The target is a DUF1905 domain-containing protein from Cyclobacteriaceae.

Target sequence: MKSKVLIEGYFELEKFPQKGGWTYIVLYELEKPKAYFGMMKVNGKIDNHDLVGVTLMPYGNGNLFLPVNAKIRKIISKEAGDSVKLLLTEVDAEEREEVFTESNILACIREEPLAWEKFQQLPQETKDHELQEILHFQLESKKIEKIILLIEKLKLS

Starting minibinder sequence: MKKKKKRKRLLLVFKILFRLFLDEDDYQEMKNDGDFSPEFLITPEKADVFFDIAEELLYLIEN

This is the structural model for those sequences.
């Protein structure tokens, strides 16, 4: 079964104007995307380099953009101002990875050093309980709420 | 005072969304040394788009 093509053509690499700004491709012609919190995972190919499970991000006015990181730019030998051949396809349902895993939740806490320090000081049983409480919610917005609340609580402890 | 606390929560929501949904290489490029914090990445134009998404999520979380 072939994945559905979302967009195919030639696109210009652009760069956000501030220092350290991302290189990206705006996707004006993308068929109504199945975005989650404004973001969408896709597969595809940029020039001759395969893209696997990359994330499209909100650009504005209902459009998405594809970040093109330094690793990819080096591989295709392109930079802002250059044209690339782009193919984007849907990610199959069986290929979709769960976003809310213990590993990913831990990574979120790690991004706040004070919270991470306090989390590491908790008894293992308490750590397991906190993670399991987050994971048990069905609603992903609720999971995100609980992650944020946990981080805030840890920073005050 | 309350505007500052709401902004801090929104930026945390935004940071968590990025950490959960971006590929590692993309996230690390966004978060390069000293030049690319989540606050810096958000230009006035892009801040509106990202903050609207974060505010919608925060509204859902609070309600």
């Amino acid at each position: 079964m072939k994945s559905k093509v979302l967009i195919e053509g030639y696109f210009e690499l652009e760069k956000f104007p501030q220092k350290g700004g991302w290189t990206y491709i705006v996707l004006y012609e993308l068929e109504k995307p199945k975005a989650y919190f404004g973001m969408m995972k896709v597969n595809g190919k940029i020039d001759n380099h395969d893209l696997v499970g990359v994330t499209l991000m909100p650009y504005g006015n209902g459009n998405l953009f594809l970040p093109v990181n330094a690793k990819i730019r080096k591989i295709i030998s392109k930079e802002a101002g250059d044209s690339v051949k782009l193919l984007l396809t849907e990610v199959d349902a069986e290929e979709r990875e769960e976003v809310f895993t213990e590993s990913n939740i831990l990574a979120c806490i790690r991004e706040e050093p004070l919270a991470w320090e306090k989390f590491q000081q908790l008894p293992q049983e308490t750590k397991d309980h906190e993670l399991q409480e987050i994971l048990h919610f069905q609603l992903e917005s609720k999971k995100i709420e609980k992650i944020i609340l946990l981080i805030e609580k840890l920073k005050l402890s | 005072m309350k505007k500052k606390k709401k902004r801090k929560r929104l930026l945390l929501v935004f940071k968590i969304l990025f950490r959960l949904f971006l590929d590692e290489d993309d996230y690390q490029e966004m978060k390069n040394d000293g030049d690319f914090s989540p606050e810096f990445l958000i230009t006035p134009e892009k801040a509106d788009v990202f903050f609207d998404i974060a505010e919608e999520l925060l509204y859902l979380i609070e309600n």

All the structures and binding changes here are computed predictions rather than measurements.

What is the verdict on Arg19Lys and Leu57Ile in the starting binder? Beneficial, according to the prediction. Lys19 keeps arginine's salt bridge to target Glu111 and its contact with Cys108, and also reaches Ala107. Binder position 57 trades target Phe37 and Ser141 for Ile144, a good hydrophobic partner for isoleucine, while binder Leu60 settles against target Ser141 and Glu145. Either substitution could be responsible. Both carry forward into the baseline, the best design so far.

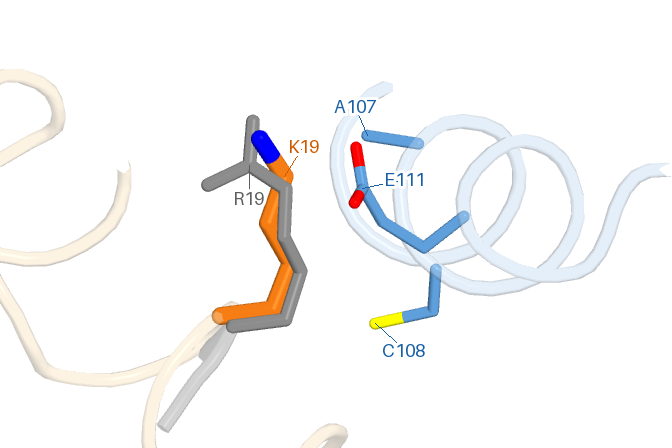
Arg19Lys beside target Ala107, Cys108 and Glu111, with the old side chain gray, the new one orange and target residues blue. These views use one predicted model apiece and draw its polar contacts as dashes; the text follows the consensus of the predictions, so the two can differ.

Does combining Leu12Lys, Leu41Glu and Glu45Leu sacrifice binding strength? Yes, predicted strength falls. Leu12, in the binder's first helix, rests against target Glu112, Ile148 and Ile151. Lysine gives that up for a salt bridge to target Glu152, and binder Arg9 loses its own bridge to that residue. Binder positions 41 and 45 had only glancing contacts to lose, so the missing hydrophobic packing at 12 is the likelier cause.

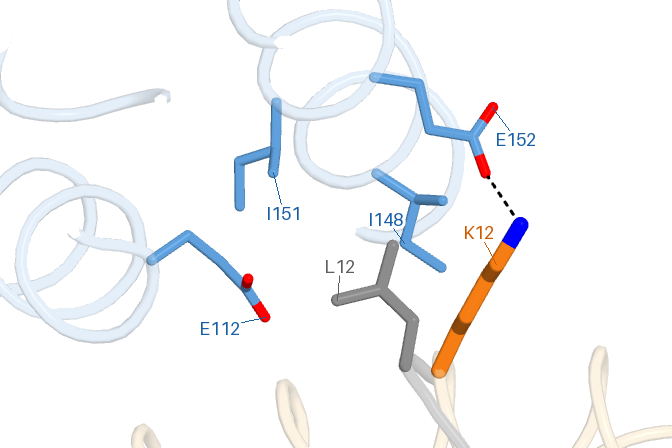
Leu12Lys with target Glu112, Ile148, Ile151 and Glu152.

Should a mutant with Phe21Trp, Asp23Ile and Ile57Gln bind worse than the baseline? Yes, it is predicted to. Trp21 keeps phenylalanine's partners and adds target Lys41, and Ile23 in the following loop finds target Val54. But Gln57 leaves target Ile144 for Phe37, and binder Leu60 loses target Ser141 and Glu145. A polar residue on this face of the binder's third helix may cost more than the new contacts return.

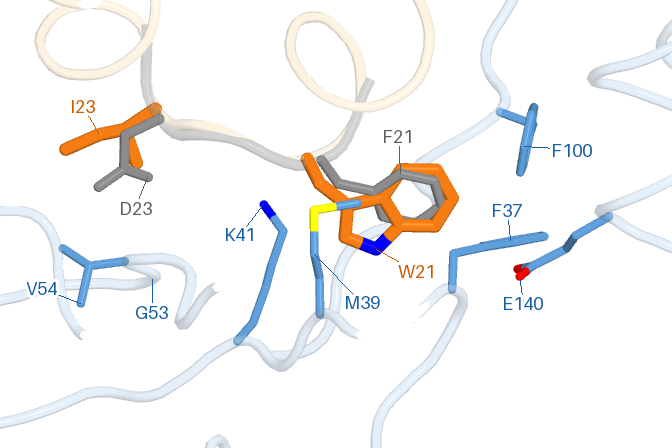
Phe21Trp and Asp23Ile near target Phe37, Met39, Lys41 and Val54.

Do Ile16Phe, Phe18Tyr and Asp23Tyr weaken or strengthen the binder's grip? They weaken its modelled grip. Phe16 adds target Ile147 and Ile148, Tyr18 stays on target Met57, and Tyr23 gains target Val54 and a backbone hydrogen bond to Thr55. Meanwhile, binder Lys19 slips off target Ala107 and Cys108. Perhaps the ring at 16 crowds its neighbour a helical turn away, though no substitution is tested alone.

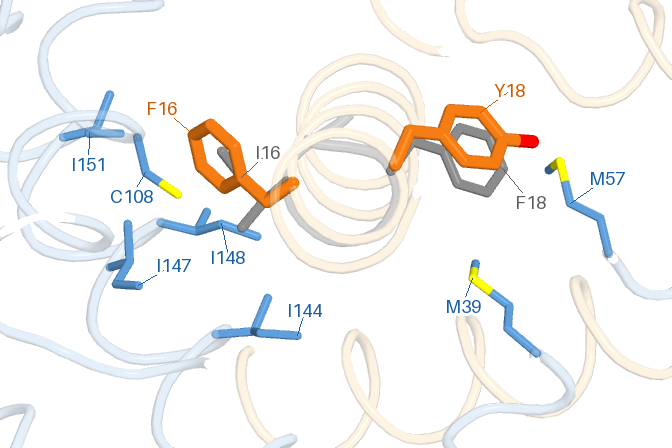
Ile16Phe and Phe18Tyr with target Met57, Cys108, Ile147 and Ile148.

True or false: Ile16Leu with Glu56Met would boost affinity? False; predicted affinity goes down. Leu16 holds on to target Cys108 and Ile151 and adds Ile147 and Ile148. Met56, like the glutamate before it, only grazes target Ser141. Binder Leu60 loses that serine while binder Ile61 gains target Leu149. These contacts don't readily explain the decline.

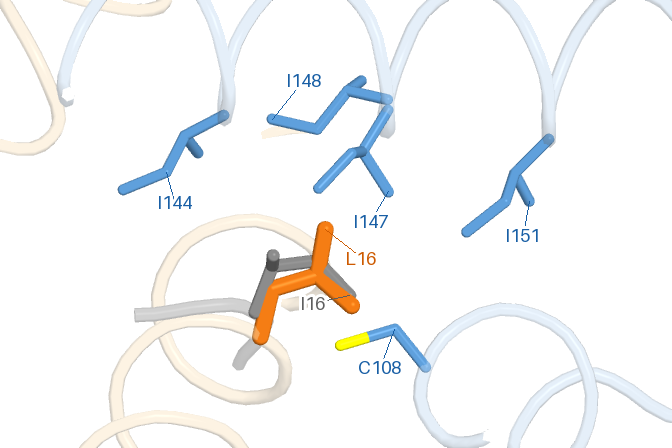
Ile16Leu among target Cys108, Ile147, Ile148 and Ile151.

What is the verdict on Phe21Trp, Leu22Ser and Lys46Val? Neutral in the prediction, so the baseline stands. Trp21 adds a backbone hydrogen bond to target Lys41, and Val46 adds target Phe65 to lysine's partners, Phe16 and Tyr59. The small, polar Ser22 largely gives up leucine's packing against target Trp22, Thr55 and Met57. The gains and losses may simply cancel.

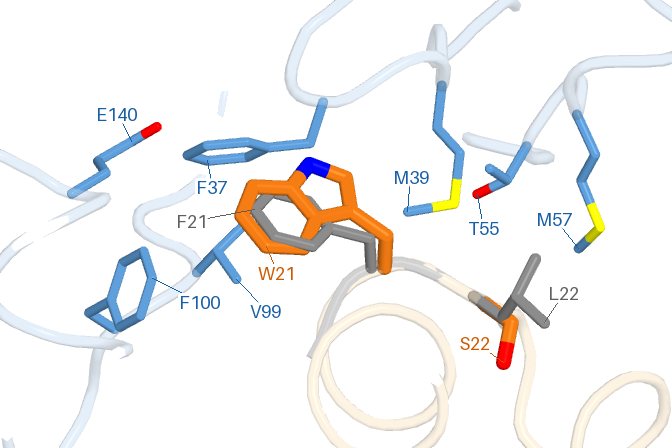
Phe21Trp and Leu22Ser beside target Phe37, Met39, Thr55 and Met57.

Does pairing Leu12Lys with Ile57Phe cost binding strength? Yes, and the predicted loss is large. Phe57 keeps target Ile144 and adds Phe37 and Ser141. Lys12 again abandons its hydrophobic patch and takes target Glu152 from binder Arg9, while binder Val13 and Ile16 lose target Ile148 and Ile151, respectively. The repeated pattern points to lysine suiting this patch poorly, although the bulky Phe57 may add to the damage.

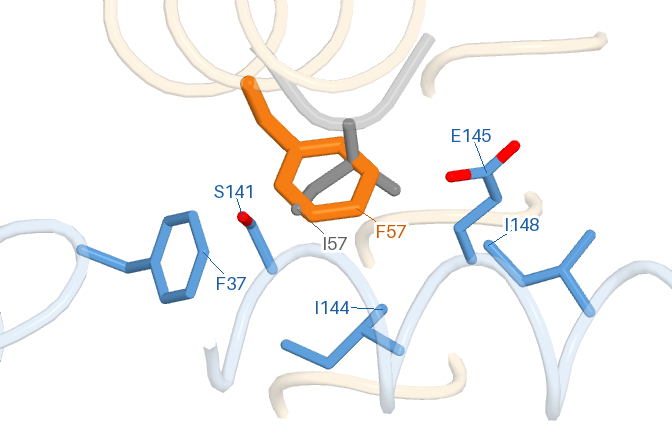
Ile57Phe with target Phe37, Ser141 and Ile144.

Would a mutant carrying Phe21Tyr, Leu22His and Glu45Lys bind worse than the baseline? Yes, that is the prediction. Tyr21 gains a hydrogen bond to target Glu140 but loses Phe37 and Phe100. His22 lets go of target Trp22, and position 45 still only skims target Tyr59. Binder Lys15 also loses its hold on target Glu111. These scattered losses plausibly outweigh the new hydrogen bond.

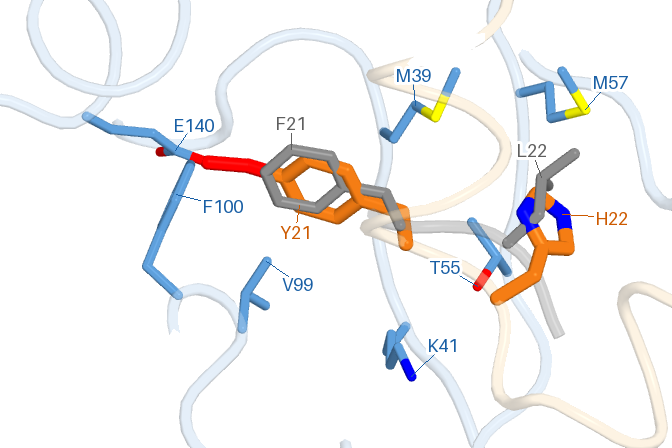
Phe21Tyr and Leu22His near target Met39, Thr55, Met57 and Glu140.

Do Lys19Gln, Leu22Lys and Glu29Leu loosen or tighten the grip? They are predicted to loosen it greatly. The mutant cannot be placed reliably on the target, so its new contacts are unknown. In the baseline, binder Lys19 and Glu29 form salt bridges with target Glu111 and Arg73, respectively, and Leu22 lies against target Trp22, Thr55 and Met57. Removing those charges while putting a new one on a hydrophobic surface may be too much at once.

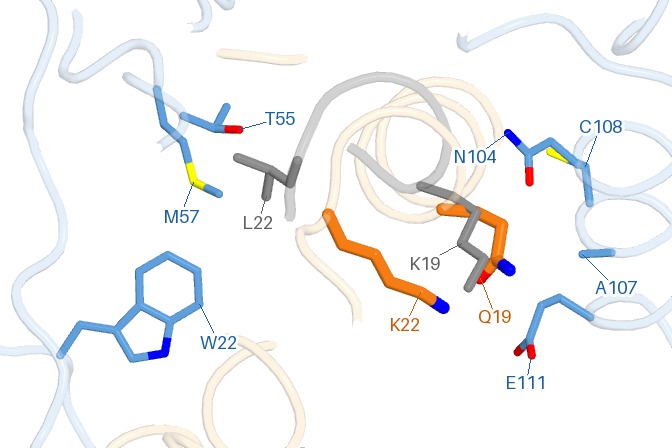
Lys19Gln and Leu22Lys with target Trp22, Met57, Cys108 and Glu111.

True or false: Val13Ile, Phe21Tyr and Asp26Phe would raise affinity? True, predicted affinity goes up, and this mutant becomes the baseline. Ile13 stays on target Ile148. Tyr21 hydrogen-bonds to target Glu140 and this time keeps Phe37, though it loses Phe100 and the backbone bond to Thr55. In the binder's second helix, Phe26 swaps aspartate's hydrogen bond to target Asn69 for packing across Trp22, Pro67 and Asn69. Tryptophan and proline both offer good surfaces for an aromatic ring, which may explain part of the gain.

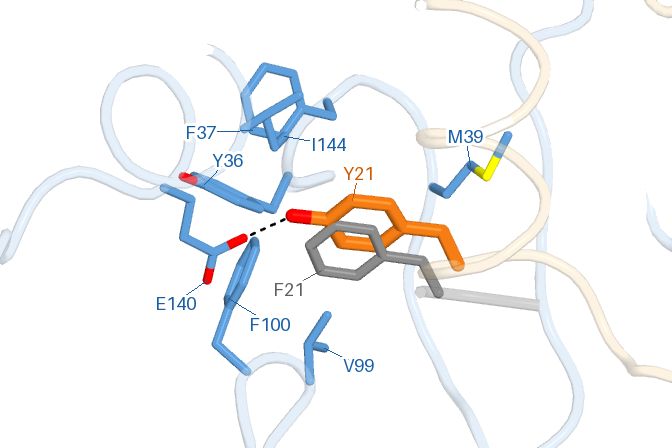
Phe21Tyr among target Phe37, Met39, Val99 and Glu140.

What is the verdict on Lys15Arg with Ile16Thr? Detrimental to computed binding. Arg15 keeps the salt bridge to target Glu112, but loses lysine's packing on Glu111 and its hydrogen bond to that residue's backbone. It also sits near target Lys155, a like charge. The smaller, more polar Thr16 retains target Cys108 and Ile148 but drops Ile151. Either substitution could contribute.

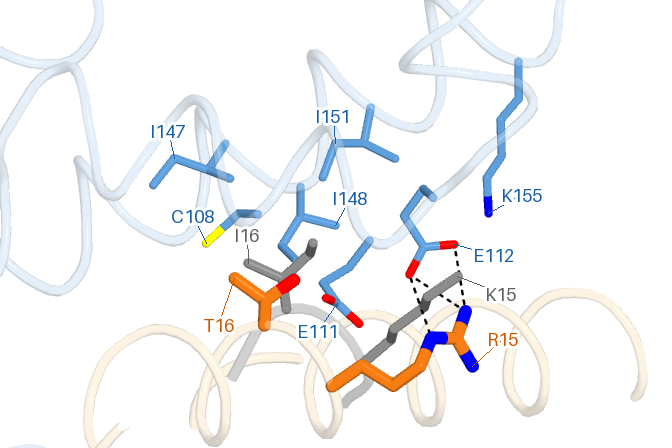
Ile16Thr and Lys15Arg with target Glu111, Glu112, Ile151 and Lys155.

Do Phe18Tyr, Leu22Ile and Phe26Met sacrifice binding strength? Yes, the prediction is for weaker binding. Position 18 moves from target Met39 to Trp22, while Ile22 loses that tryptophan and keeps only Met57. Met26 still touches target Trp22 and Pro67, but not Asn69. The substitutions are conservative, which suggests that shape matters here as well as hydrophobicity.

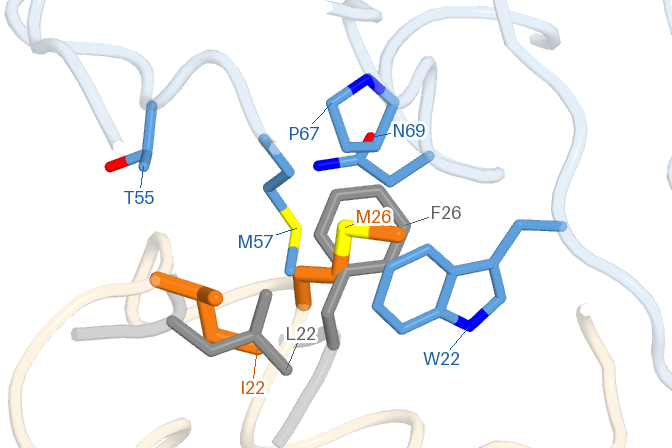
Phe26Met and Leu22Ile near target Trp22, Met57, Pro67 and Asn69.

Should the mutant with Lys19Arg, Tyr21Phe and Phe26Asn bind worse than the baseline? Yes, it is expected to. Arg19 keeps its packing but lacks the salt bridge to target Glu111. Phe21 gains target Tyr36, Phe100 and the backbone bond to Thr55, but has no hydroxyl for Glu140. Asn26 hydrogen-bonds to target Asn69 and leaves Trp22 and Pro67. This near reversal of earlier substitutions supports them as a group without singling one out.

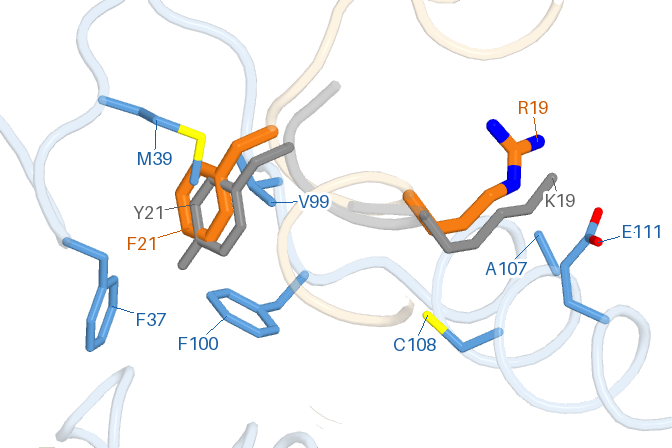
Tyr21Phe and Lys19Arg with target Phe37, Phe100, Cys108 and Glu111.

Do Ile16Thr, Ile42Pro and Lys46Leu weaken or strengthen the grip? They strengthen the predicted grip, and all three join the baseline. Pro42, in the loop before the binder's third helix, keeps target Phe16 and trades Phe65 for Trp22. Position 46 leaves target Tyr59 for Trp22, Met57 and Pro58, a nonpolar surface well matched to leucine. Binder Thr43 gains a hydrogen bond to the backbone of target Pro58, perhaps helped by proline stiffening the loop. Thr16 again loses target Ile151, so it may just be a passenger.

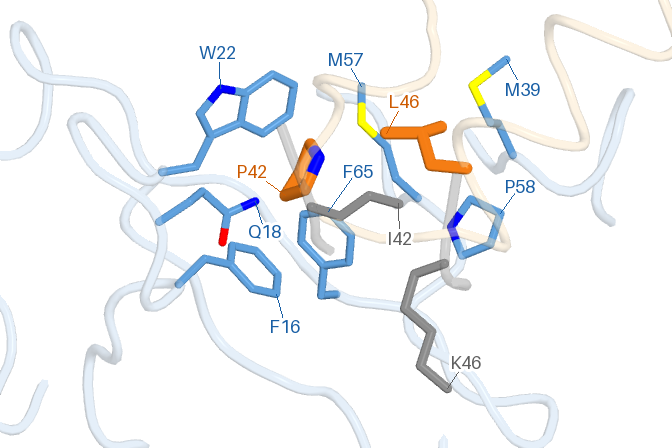
Ile42Pro and Lys46Leu beside target Phe16, Trp22, Met57 and Pro58.

True or false: Lys15Arg with Pro44Lys would boost affinity? False; predicted affinity stays about level, and neither is kept. Position 44 makes no lasting contact with the target before or after. Arg15 now reproduces lysine's interactions with target Glu111 and Glu112, so either positive side chain seems acceptable as long as those contacts survive.

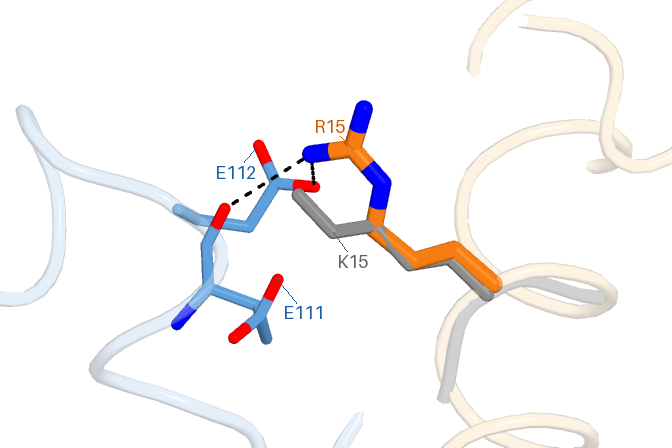
Lys15Arg next to target Glu111 and Glu112.

What is the verdict on Phe26Met, Leu46Val and Leu60Ser? Detrimental, the prediction says. Met26 keeps phenylalanine's partners, but the shorter Val46 loses target Trp22 and touches Phe65 instead. Ser60 replaces leucine's packing against target Ser141 and Glu145 with a hydrogen bond to the latter. Binder Lys19 also loses its salt bridge to target Glu111. Smaller side chains may leave the third helix less snugly seated.

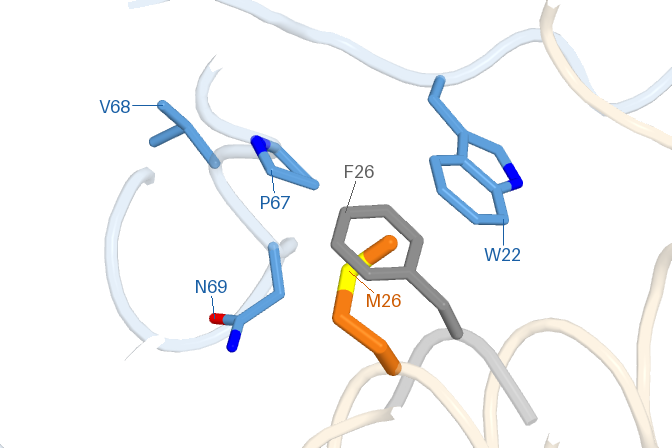
Phe26Met with target Trp22, Pro67, Val68 and Asn69.

Do Leu20Ile, Val49Ile and Ile53Val give up binding strength? No, predicted strength is roughly preserved, and the baseline stays. Ile20 loses target Val99 but keeps Phe100 and Cys108. Ile49 and Val53 both remain on target Phe37, adding Pro58 and Tyr36, respectively. These hydrophobic sites appear to tolerate modest reshaping, at least in combination.

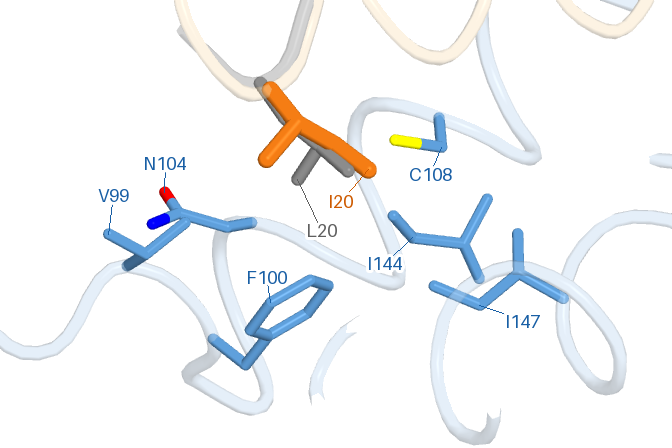
Leu20Ile among target Val99, Phe100 and Cys108.

Would a mutant with Arg9Glu, Tyr27His and Glu56Ser bind worse than the baseline? Yes, it is predicted to bind far worse. Glu9 turns a salt bridge with target Glu152 into a meeting of negative charges. His27 loses tyrosine's hydrogen bond and packing with target Glu111, and Ser56 loses glutamate's equivalent contacts with target Ser141. The charge reversal is an obvious suspect, but all three substitutions remove interactions.

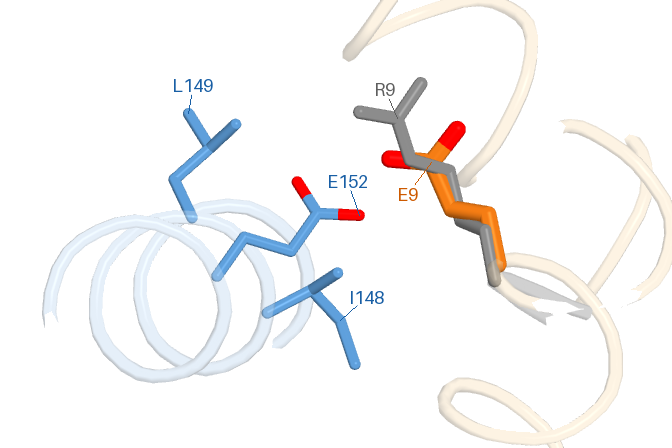
Arg9Glu near target Ile148, Leu149 and Glu152.

The best design overall is therefore the mutant that introduces Ile16Thr, Ile42Pro and Lys46Leu on top of Val13Ile, Arg19Lys, Phe21Tyr, Asp26Phe and Leu57Ile. It is predicted to bind far better than the starting design, and its interface is modelled with confidence.

Final sequence: MKKKKKRKRLLLIFKTLFKLYLDEDFYQEMKNDGDFSPEFLPTPELADVFFDIAEEILYLIEN

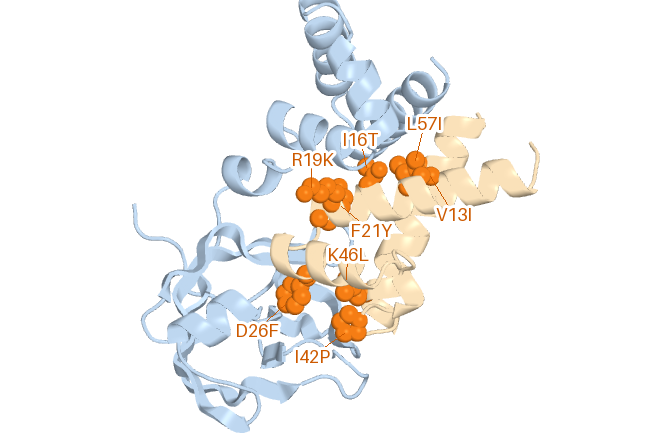
The whole final complex, with the target pale blue, the binder pale orange and side chains that differ from the start as orange spheres.

So what does this target want from a binder? Along the binder's first helix, the predictions favor a hydrophobic face edged with positive charge. Binder Leu12, Ile13, Leu17 and Leu20 cover a patch that includes target Phe100, Cys108, Ile144, Ile148 and Ile151. Binder Arg9, Lys15 and Lys19 pair with target Glu152, Glu112 and Glu111, respectively, and Tyr27 and Lys31 from the second helix also hold Glu111. Binder position 21 is aromatic throughout, and tyrosine there can reach target Glu140.

Around target Trp22, Met57, Pro58 and Pro67, the predictions favor nonpolar side chains of the appropriate shape: leucine at binder positions 22 and 46, phenylalanine at 26 and proline at 42. Further along the third helix, they favor branched hydrophobic residues, with binder positions 49 and 53 on target Phe37, Ile57 on target Ile144, and Leu60 against target Ser141 and Glu145.

The predictions argue against lysine at binder position 12, a negative charge at 9, stripping out salt bridges, and shrinking 46 and 60 together. Phenylalanine or leucine at 16, and glutamine or phenylalanine at 57, appear only in mutants with weaker predicted binding, even when they touch more of the target. Because every mutant combines substitutions, these preferences are firmer for the combinations than for any single residue.